The target is a phage head-tail adapter protein from Lactobacillales.

Target sequence: MNITINDLNQRISFAEERTLVDEYGTPYGKEYVEFGSAWAHVSNLHGDEYYSALGLSLEKELKFTIRYRDDISEDTAITFRDNVYNITFIDNIRYRNRFMELRASLRGG

Starting nanobody, numbered sequentially along the chain: QVQLVESGGGLVQAGGSLRLSCAASRSDYRFSSMGWYRQAPGKQRELVADIFSTGSTFYADSVKGRFTIARDNAKNTAYLQMNSLKPEDTAVYYCNAKQIRGTVERLWGQGTQVTVSS

Folding the sequences together gives this model.
Amino acid sequence: MNITINDLNQRISFAEERTLVDEYGTPYGKEYVEFGSAWAHVSNLHGDEYYSALGLSLEKELKFTIRYRDDISEDTAITFRDNVYNITFIDNIRYRNRFMELRASLRGG
Amino acid sequence: QVQLVESGGGLVQAGGSLRLSCAASRSDYRFSSMGWYRQAPGKQRELVADIFSTGSTFYADSVKGRFTIARDNAKNTAYLQMNSLKPEDTAVYYCNAKQIRGTVERLWGQGTQVTVSS
């Protein structure tokens, strides 16, 4: 199935991890700092369209399809529906730089 | 312990302008993003605009070209300039700020009514 702009109907954001340090330079935690967002098509890894009328995502692994951009790496985090996902695979070959697929797993903590 | 305080709403005729402000009660808090959502009666809350700490912005299609979001990091305050207002912009506007640690954590303002008469 070819993806069109109209299929990109879910909002996600992209963030990078930042280590929190105290006044002495000692790490005490982590946070994510958002740098952008995109419309995405969201599906499970089987390709079924994500149906989240309940406002909850129960899937541990999702596929996000977005318009191509060159600032996404495997170190980039995705936020979707108040959850954070770690990118596990990036595939942009199929769409010849029109779209890219981001496979991601729910952050376990 | 941090609160978002909204101001700037009100009644305006179509074609007019309003400027919303959203100030965090503490300037030492760091937010990943700040923005506005709106909710009209009988409808779901929808995102209007976001601004990220990096300066990047996002606008809903319905407000592009008419609304401008800006952020003053020193005052920990976000502003929404709303120009060329239409009756369809009538809603309660809620400020939102996000921090992301383990999950997305949101702070919400109390909401401010914007009413656009024809």

All structures and outcomes here are computed by a predictive model, and none has been measured.

## Round 1: Positions 98 and 101

What happens when the nanobody takes Lys98→Phe and Arg101→Ser in its CDR3 loop?

Prediction: The variant comes out far behind the starting design, which remains the reference. Lys98 forms a salt bridge with the target's Glu34, and Arg101 forms one with the target's Glu31. Neither replacement carries a charge, and the model can no longer place the binder reliably. Losing these charge pairs is a likely cause, though the two edits cannot be separated.

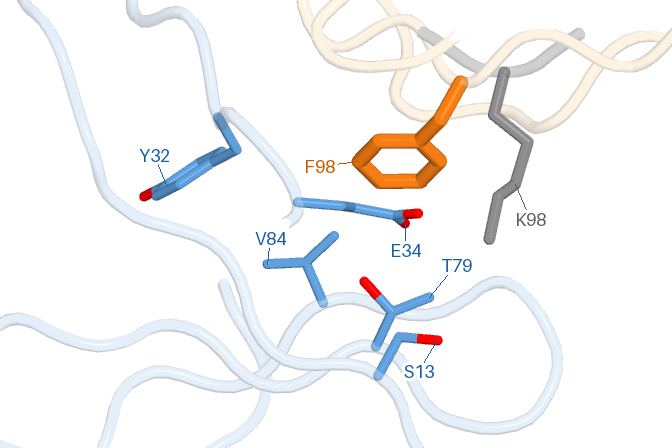
Lys98→Phe near the target's Tyr32, Glu34 and Thr79, with the old side chain gray, the new one orange and target residues blue. Here and below, any dashes link polar atoms that lie close in one sampled model; only those that persist from model to model count as bonds in the text.

## Round 2: Position 56

How does Ser56→Asn in CDR2 fare?

Prediction: It is expected to impair binding and is not kept. Ser56 only grazes the target's Phe35, while the longer asparagine reaches that residue's backbone with a hydrogen bond. The contacts do not explain the setback, but they show that an added hydrogen bond is no guarantee of a better design.

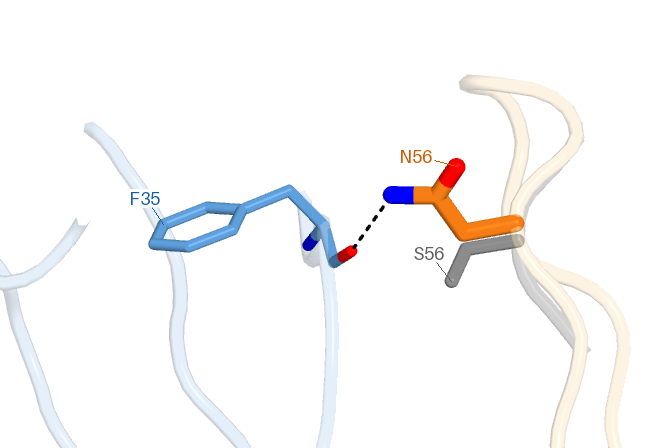
Ser56→Asn beside the target's Phe35.

## Round 3: Positions 52 and 100

What comes of Phe52→Ser in CDR2 together with Ile100→Ser in CDR3?

Prediction: The pair is very harmful in the model and is dropped. Phe52 lies across the target's Glu34, Gly36 and Ser37. Ile100 rests against the target's Tyr32 and Glu34, with a backbone-to-backbone hydrogen bond to Tyr32. With serines, no dependable complex emerges, probably because such small, polar side chains cannot cover the same surface.

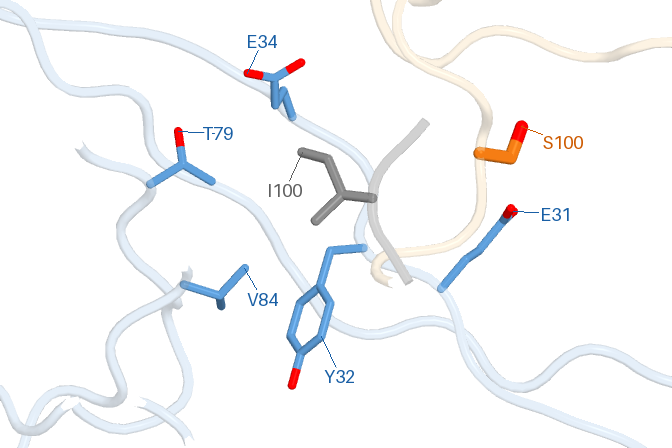
Ile100→Ser, laid onto the reference's pose, near the target's Tyr32, Glu34 and Thr79.

## Round 4: Positions 33 and 103

What is the effect of Ser33→Thr in CDR1 with Thr103→Gly in CDR3?

Prediction: This design comes out ahead and becomes the reference. Thr33 keeps serine's hydrogen bond to the target's Glu34 and adds a methyl group. Gly103 gives up faint contact with the target's Asp82 and Val84, and the neighboring Gly102 gains a backbone hydrogen bond to the target's Arg107. Meanwhile the binder's Ser32 loses side-chain contact with Glu34, and its Val104 loses a backbone bond to Asp82. Glycine may let the loop settle differently, but this round cannot credit either edit alone.

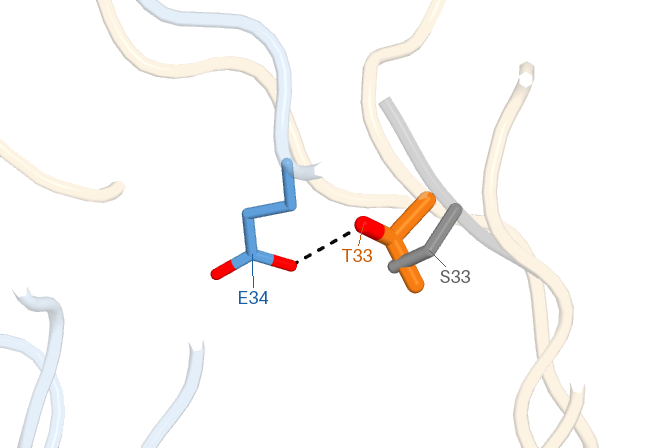
Ser33→Thr beside the target's Glu34.

## Round 5: Positions 99 and 101

How does the new reference respond to Gln99→Pro and Arg101→Tyr in CDR3?

Prediction: Modelled binding is severely impaired, so neither edit stays. Gln99 only brushes the target's Glu31, whereas Arg101 forms a salt bridge with it and also lies against the target's Leu20. The variant's position on the target is uncertain. Tyrosine offers bulk without charge, and proline restricts the backbone, so either could be responsible.

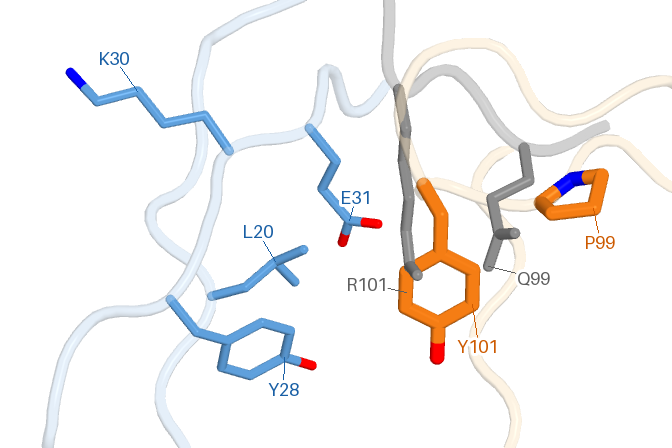
Gln99→Pro and Arg101→Tyr, laid onto the reference's pose, near the target's Leu20, Tyr28 and Glu31.

## Round 6: Positions 30 and 101

What about Arg30→Asp in CDR1 combined with Arg101→His in CDR3?

Prediction: The combination falls far behind the reference. Arg30 sits against the target's Arg18, a like charge, so aspartate looks attractive on paper. But histidine is shorter than arginine and mostly neutral, a poor substitute in the salt bridge with the target's Glu31. The model finds no trustworthy arrangement, and any merit of Asp30 stays hidden.

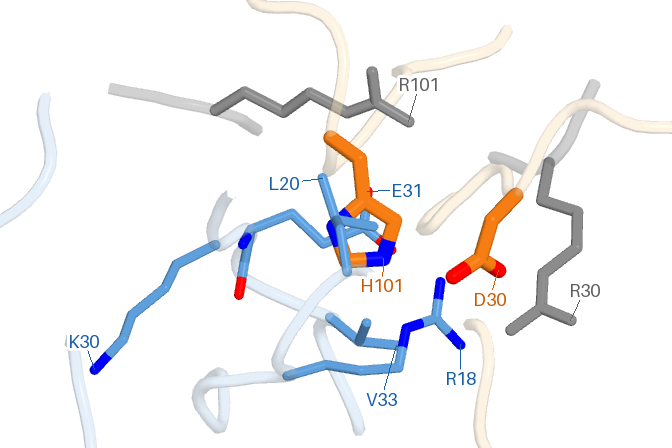
Arg30→Asp and Arg101→His, laid onto the reference's pose, near the target's Arg18, Leu20 and Glu31.

## Round 7: Position 102

What does Gly102→Met do in CDR3?

Prediction: This edit alone is expected to be very harmful and is discarded. Gly102 hydrogen-bonds through its backbone to the target's Arg107, and with methionine the binder has no clear placement. The loop may need a backbone shape that glycine adopts easily, or may lack room for a side chain.

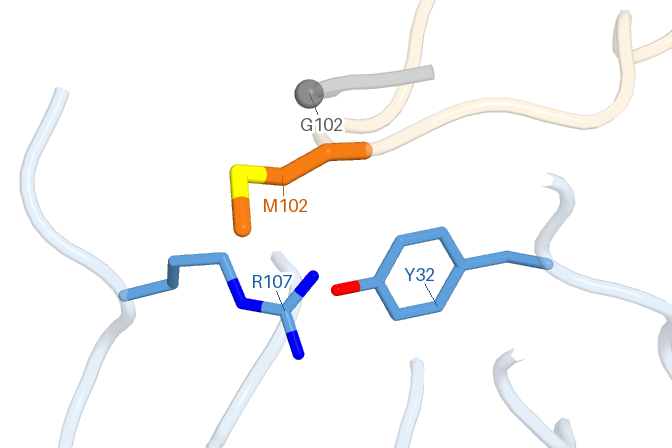
Gly102→Met near the target's Tyr32 and Arg107.

## Round 8: Positions 33 and 54

How do Thr33→Ser in CDR1 and Thr54→Ser in CDR2 fare together?

Prediction: They come out far behind, and the reference stands. Ser33 still hydrogen-bonds to the target's Glu34. Ser54 meets the target's Phe35 more closely than threonine does and bonds to its backbone. Elsewhere some contacts form, but the binder's Asp50 loses its salt bridge with the target's Arg11, and its Ser32 loses a bond to the Glu34 backbone. The trouble may lie in this wider shift, which cannot be assigned to either edit from this round.

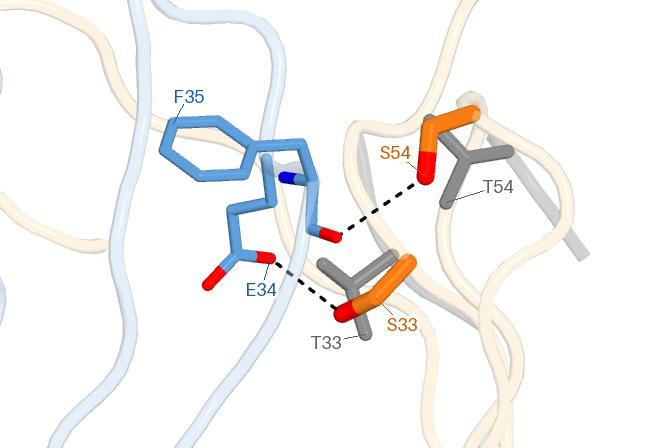
Thr33→Ser and Thr54→Ser beside the target's Glu34 and Phe35.

## Round 9: Positions 102 and 104

What follows from Gly102→Arg and Val104→Asn in CDR3?

Prediction: A large loss of modelled binding rules the pair out. Gly102 bonds to the target's Arg107, and Val104 rests on the target's Asp82, while the variant cannot be placed with confidence. Arginine, like methionine, removes glycine's freedom, and it may also be repelled by Arg107. Asparagine replaces a nonpolar contact with a polar group, and its share of the loss is unknown.

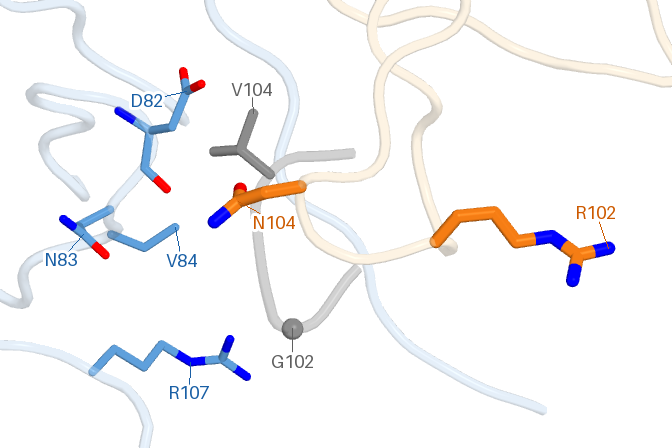
Gly102→Arg and Val104→Asn, laid onto the reference's pose, near the target's Asp82, Val84 and Arg107.

## Round 10: Position 52

What happens with Phe52→Arg in CDR2?

Prediction: The edit is strongly harmful in the model, and phenylalanine stays. Its ring covers the target's Glu34, Phe35 and Gly36. Arginine might seem a partner for Glu34, yet no convincing complex forms. Glycine has no side chain and leaves the target's strand exposed, which probably suits a flat ring better than a flexible, charged group.

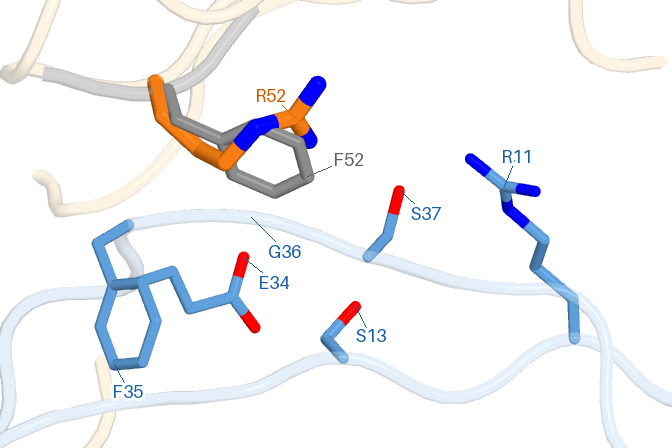
Phe52→Arg near the target's Glu34, Phe35, Gly36 and Ser37.

## Round 11: Positions 52 and 58

How does CDR2 take Phe52→Asn with Phe58→Tyr?

Prediction: The variant lands far behind and is set aside. Phe52 covers the target's strand around Gly36, and Phe58 lies against the target's Arg11 and Trp39. The model cannot settle on a binding position for the variant. Losing the ring at 52 is the likelier cause, given round 10, but tyrosine at 58 is not tested separately.

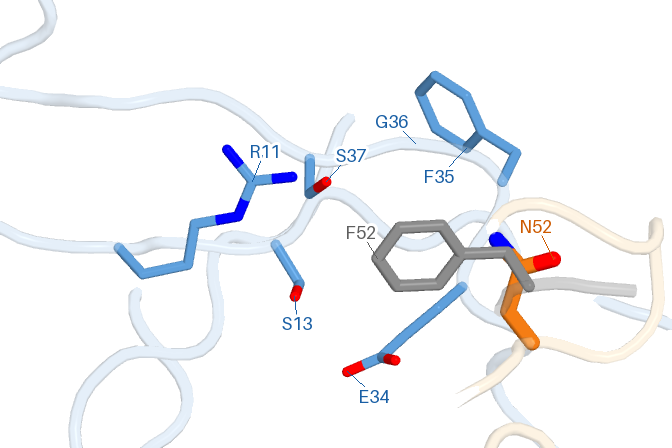
Phe52→Asn near the target's Glu34, Phe35, Gly36 and Ser37.

## Round 12: Position 33

What does Thr33→Ser do by itself in CDR1?

Prediction: It greatly impairs modelled binding, so Thr33 remains. Both residues hydrogen-bond to the target's Glu34. With serine, the binder's Ser32 and Tyr37 gain hydrogen bonds, but its Phe58 leaves the target's Arg11 and its Gly102 loses the bond to the target's Arg107. Threonine's methyl group may help hold the binder in position. This edit could be enough to account for round 8.

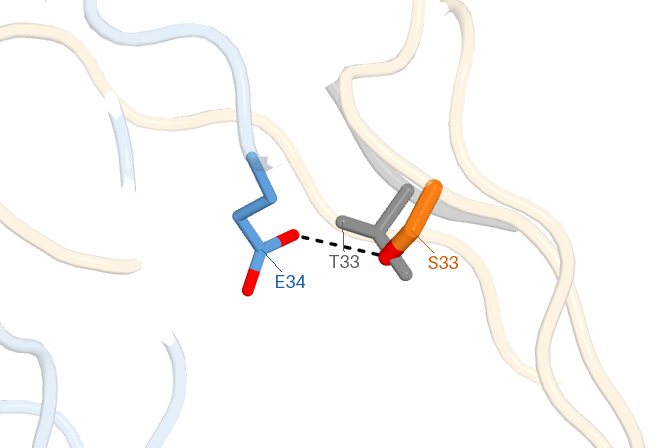
Thr33→Ser beside the target's Glu34.

## Round 13: Positions 50 and 104

What is the result of Asp50→Ser in CDR2 with Val104→Ile in CDR3?

Prediction: The design trails the reference by a wide margin and is dropped. Asp50 forms a salt bridge with the target's Arg11, and Val104 contacts the target's Asp82. The variant's placement is unreliable. Serine cannot supply the negative charge, and the larger isoleucine may crowd its site, so both edits are suspects.

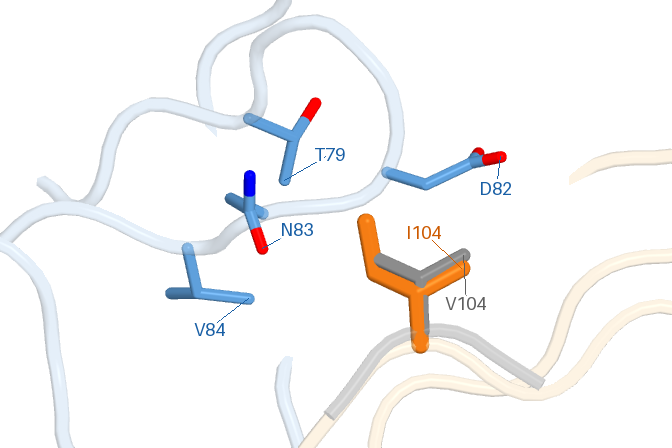
Val104→Ile near the target's Thr79, Asp82, Asn83 and Val84.

## Round 14: Position 100

How does Ile100→Leu in CDR3 compare?

Prediction: Leucine comes out behind and is not adopted. It keeps contact with the target's Tyr32 and Glu34 and reaches the target's Thr79, but the backbone hydrogen bond to Tyr32 disappears, as does the bond from the binder's Gly102 to the target's Arg107. Isoleucine branches closer to the backbone, which favors a strand-like shape and may position the loop better.

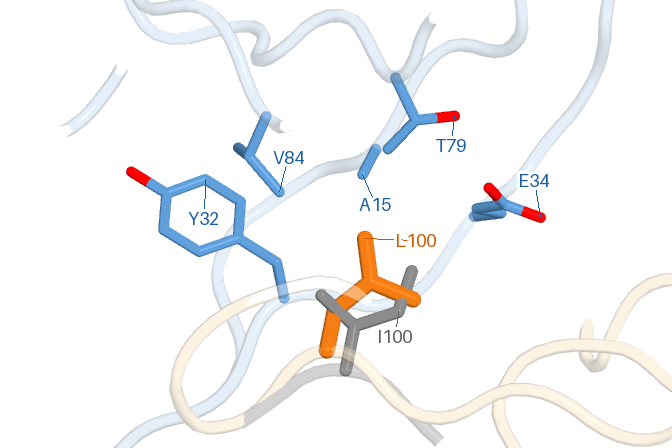
Ile100→Leu among the target's Tyr32, Glu34, Thr79 and Val84.

## Round 15: Position 101

What is the effect of Arg101→Gly in CDR3?

Prediction: The edit is expected to be very harmful, and arginine stays. Glycine removes both the contact with the target's Leu20 and the salt bridge with its Glu31, leaving no credible complex. This isolates a position also changed in rounds 1, 5 and 6, and all are consistent with a need for a long, positive side chain.

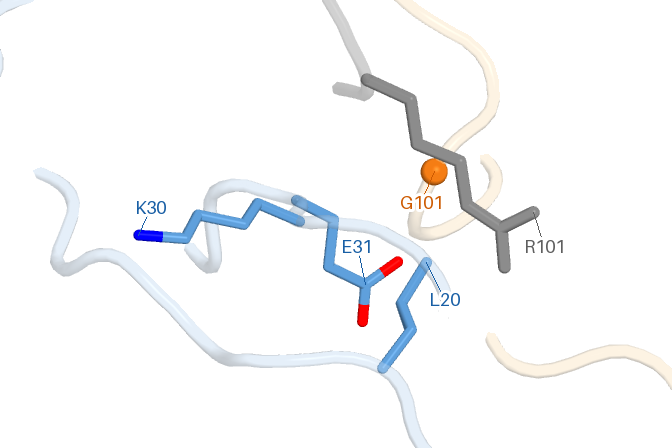
Arg101→Gly, laid onto the reference's pose, near the target's Leu20, Lys30 and Glu31.

## Round 16: Positions 52 and 54

What do Phe52→Leu and Thr54→Arg do in CDR2?

Prediction: They impair modelled binding and are not kept. The nanobody adopts a different pose. Leu52 leaves the target's Glu34 to Gly36 stretch for its Glu16, Arg18 and Val33. Where Thr54 just skims the target's Phe35, Arg54 contacts it, hydrogen-bonds to the target's Glu16 and forms a salt bridge with its Asp71. These contacts belong to another arrangement and evidently do not make up for the original one.

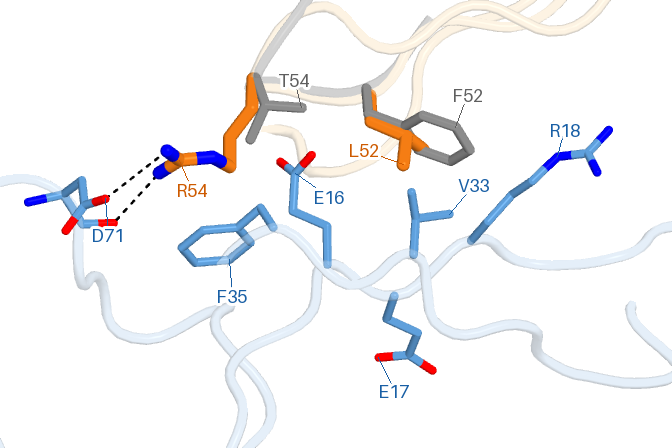
Phe52→Leu and Thr54→Arg, with the old binder laid onto the new pose, near the target's Glu16, Arg18, Phe35 and Asp71.

## Round 17: Position 54

What does Thr54→Ser do by itself in CDR2?

Prediction: It improves modelled binding and gives a new reference. Threonine makes only glancing contact with the target's Phe35, whereas serine sits against it and hydrogen-bonds to its backbone. The binder's Lys98 also settles against the target's Glu34. Dropping the methyl group probably lets the hydroxyl approach the strand. In round 8, this helpful edit was apparently masked by Thr33→Ser.

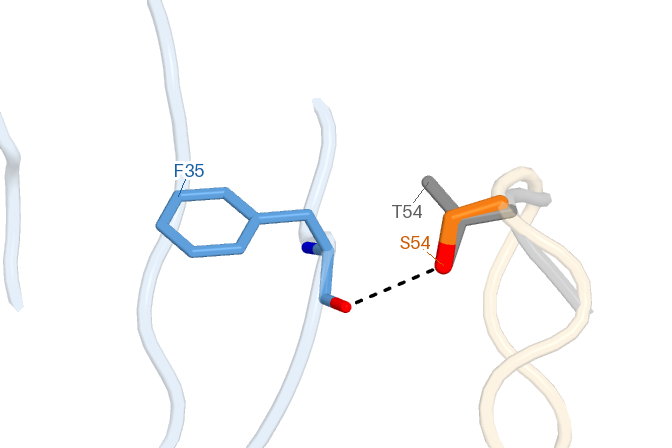
Thr54→Ser beside the target's Phe35.

## Round 18: Positions 29 and 56

How do Tyr29→Phe in CDR1 and Ser56→Asn in CDR2 fare?

Prediction: The pair comes out ahead and is carried forward as the reference. Neither residue at 29 holds a lasting contact with the target. Asn56 turns a faint touch into a hydrogen bond with the backbone of the target's Phe35.

CDR1 also rearranges: Arg30 exchanges its closeness to the target's Arg18 for a bond to the Val21 backbone, and Phe31 meets the target's Leu20 and Val33. The binder's Ser32 and Ile100 lose their bonds to the target's backbone. Relieved repulsion and new nonpolar contact may explain the gain. Since Asn56 made the same bond in round 2 and fell behind, either Phe29 drives the improvement or Asn56 depends on its surroundings.

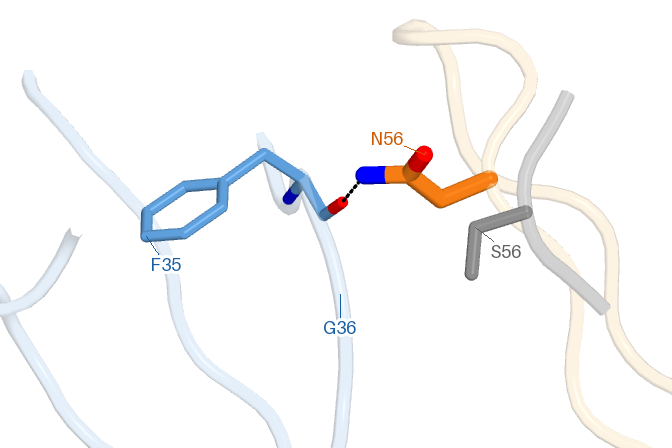
Ser56→Asn beside the target's Phe35 and Gly36.

## Round 19: Positions 31 and 100

What comes of Phe31→Trp in CDR1 with Ile100→Arg in CDR3?

Prediction: The edits are harmful in the model, and the reference is unchanged. Trp31 touches the same target residues as phenylalanine, Leu20 and Val33. Arg100 stays on the target's Tyr32 but trades Thr79 for Val84 and brings its charge near the target's Arg107. The binder's Lys98 and Val104 also lose Thr79. Repulsion and a displaced loop are plausible causes, though tryptophan may contribute.

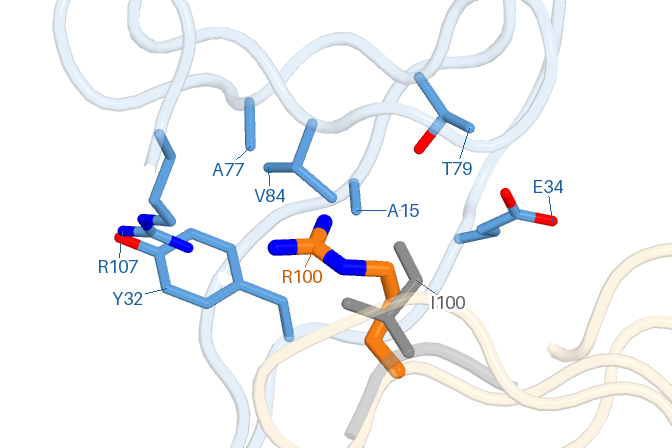
Ile100→Arg near the target's Tyr32, Thr79, Val84 and Arg107.

## What the predictions favor

The best design is the reference from round 18, carrying Tyr29→Phe, Ser33→Thr, Thr54→Ser, Ser56→Asn and Thr103→Gly. It comes out far ahead of the start in the prediction, with a confidently modelled interface.

Final sequence: QVQLVESGGGLVQAGGSLRLSCAASRSDFRFSTMGWYRQAPGKQRELVADIFSSGNTFYADSVKGRFTIARDNAKNTAYLQMNSLKPEDTAVYYCNAKQIRGGVERLWGQGTQVTVSS

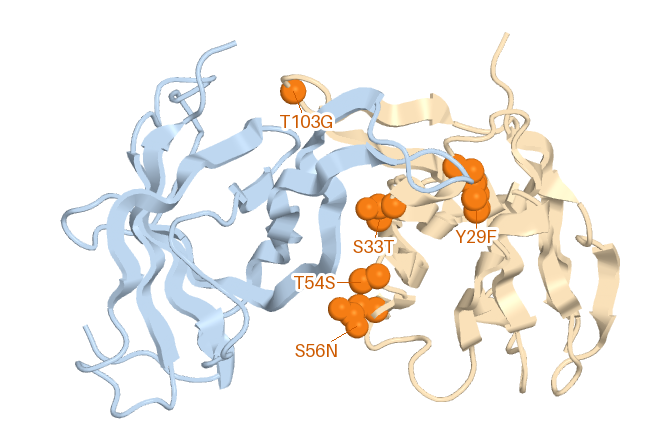
The final complex, with the target pale blue, the binder pale orange and the side chains that differ from the start as orange spheres.

The predictions favor a binder that follows the target's strand from Glu31 to Ser37 and complements the nearby charges. The binder's Arg101 pairs with the target's Glu31, Lys98 with Glu34, Arg106 with Asp82 and Asp50 with Arg11. Of these, only Arg101 is tested alone.

Along that strand, the model prefers a flat aromatic ring at binder position 52, threonine at 33 to bond with the target's Glu34, and serine at 54 to reach its Phe35 backbone. Asn56 reaches the same backbone, but its benefit is uncertain. Nonpolar side chains cover the flanks: the binder's Phe31 on the target's Leu20 and Val33, Phe58 on Arg11 and Trp39, Ile100 on Tyr32 and Thr79, and Val104 on Thr79 and Asp82.

The predictions argue against removing the binder's salt bridges, replacing Phe52 or Ile100, giving position 102 a side chain, or placing positive charge near the target's Arg107. Even conservative edits need checking here, since trimming threonine to serine is predicted to be helpful at position 54 and very harmful at 33.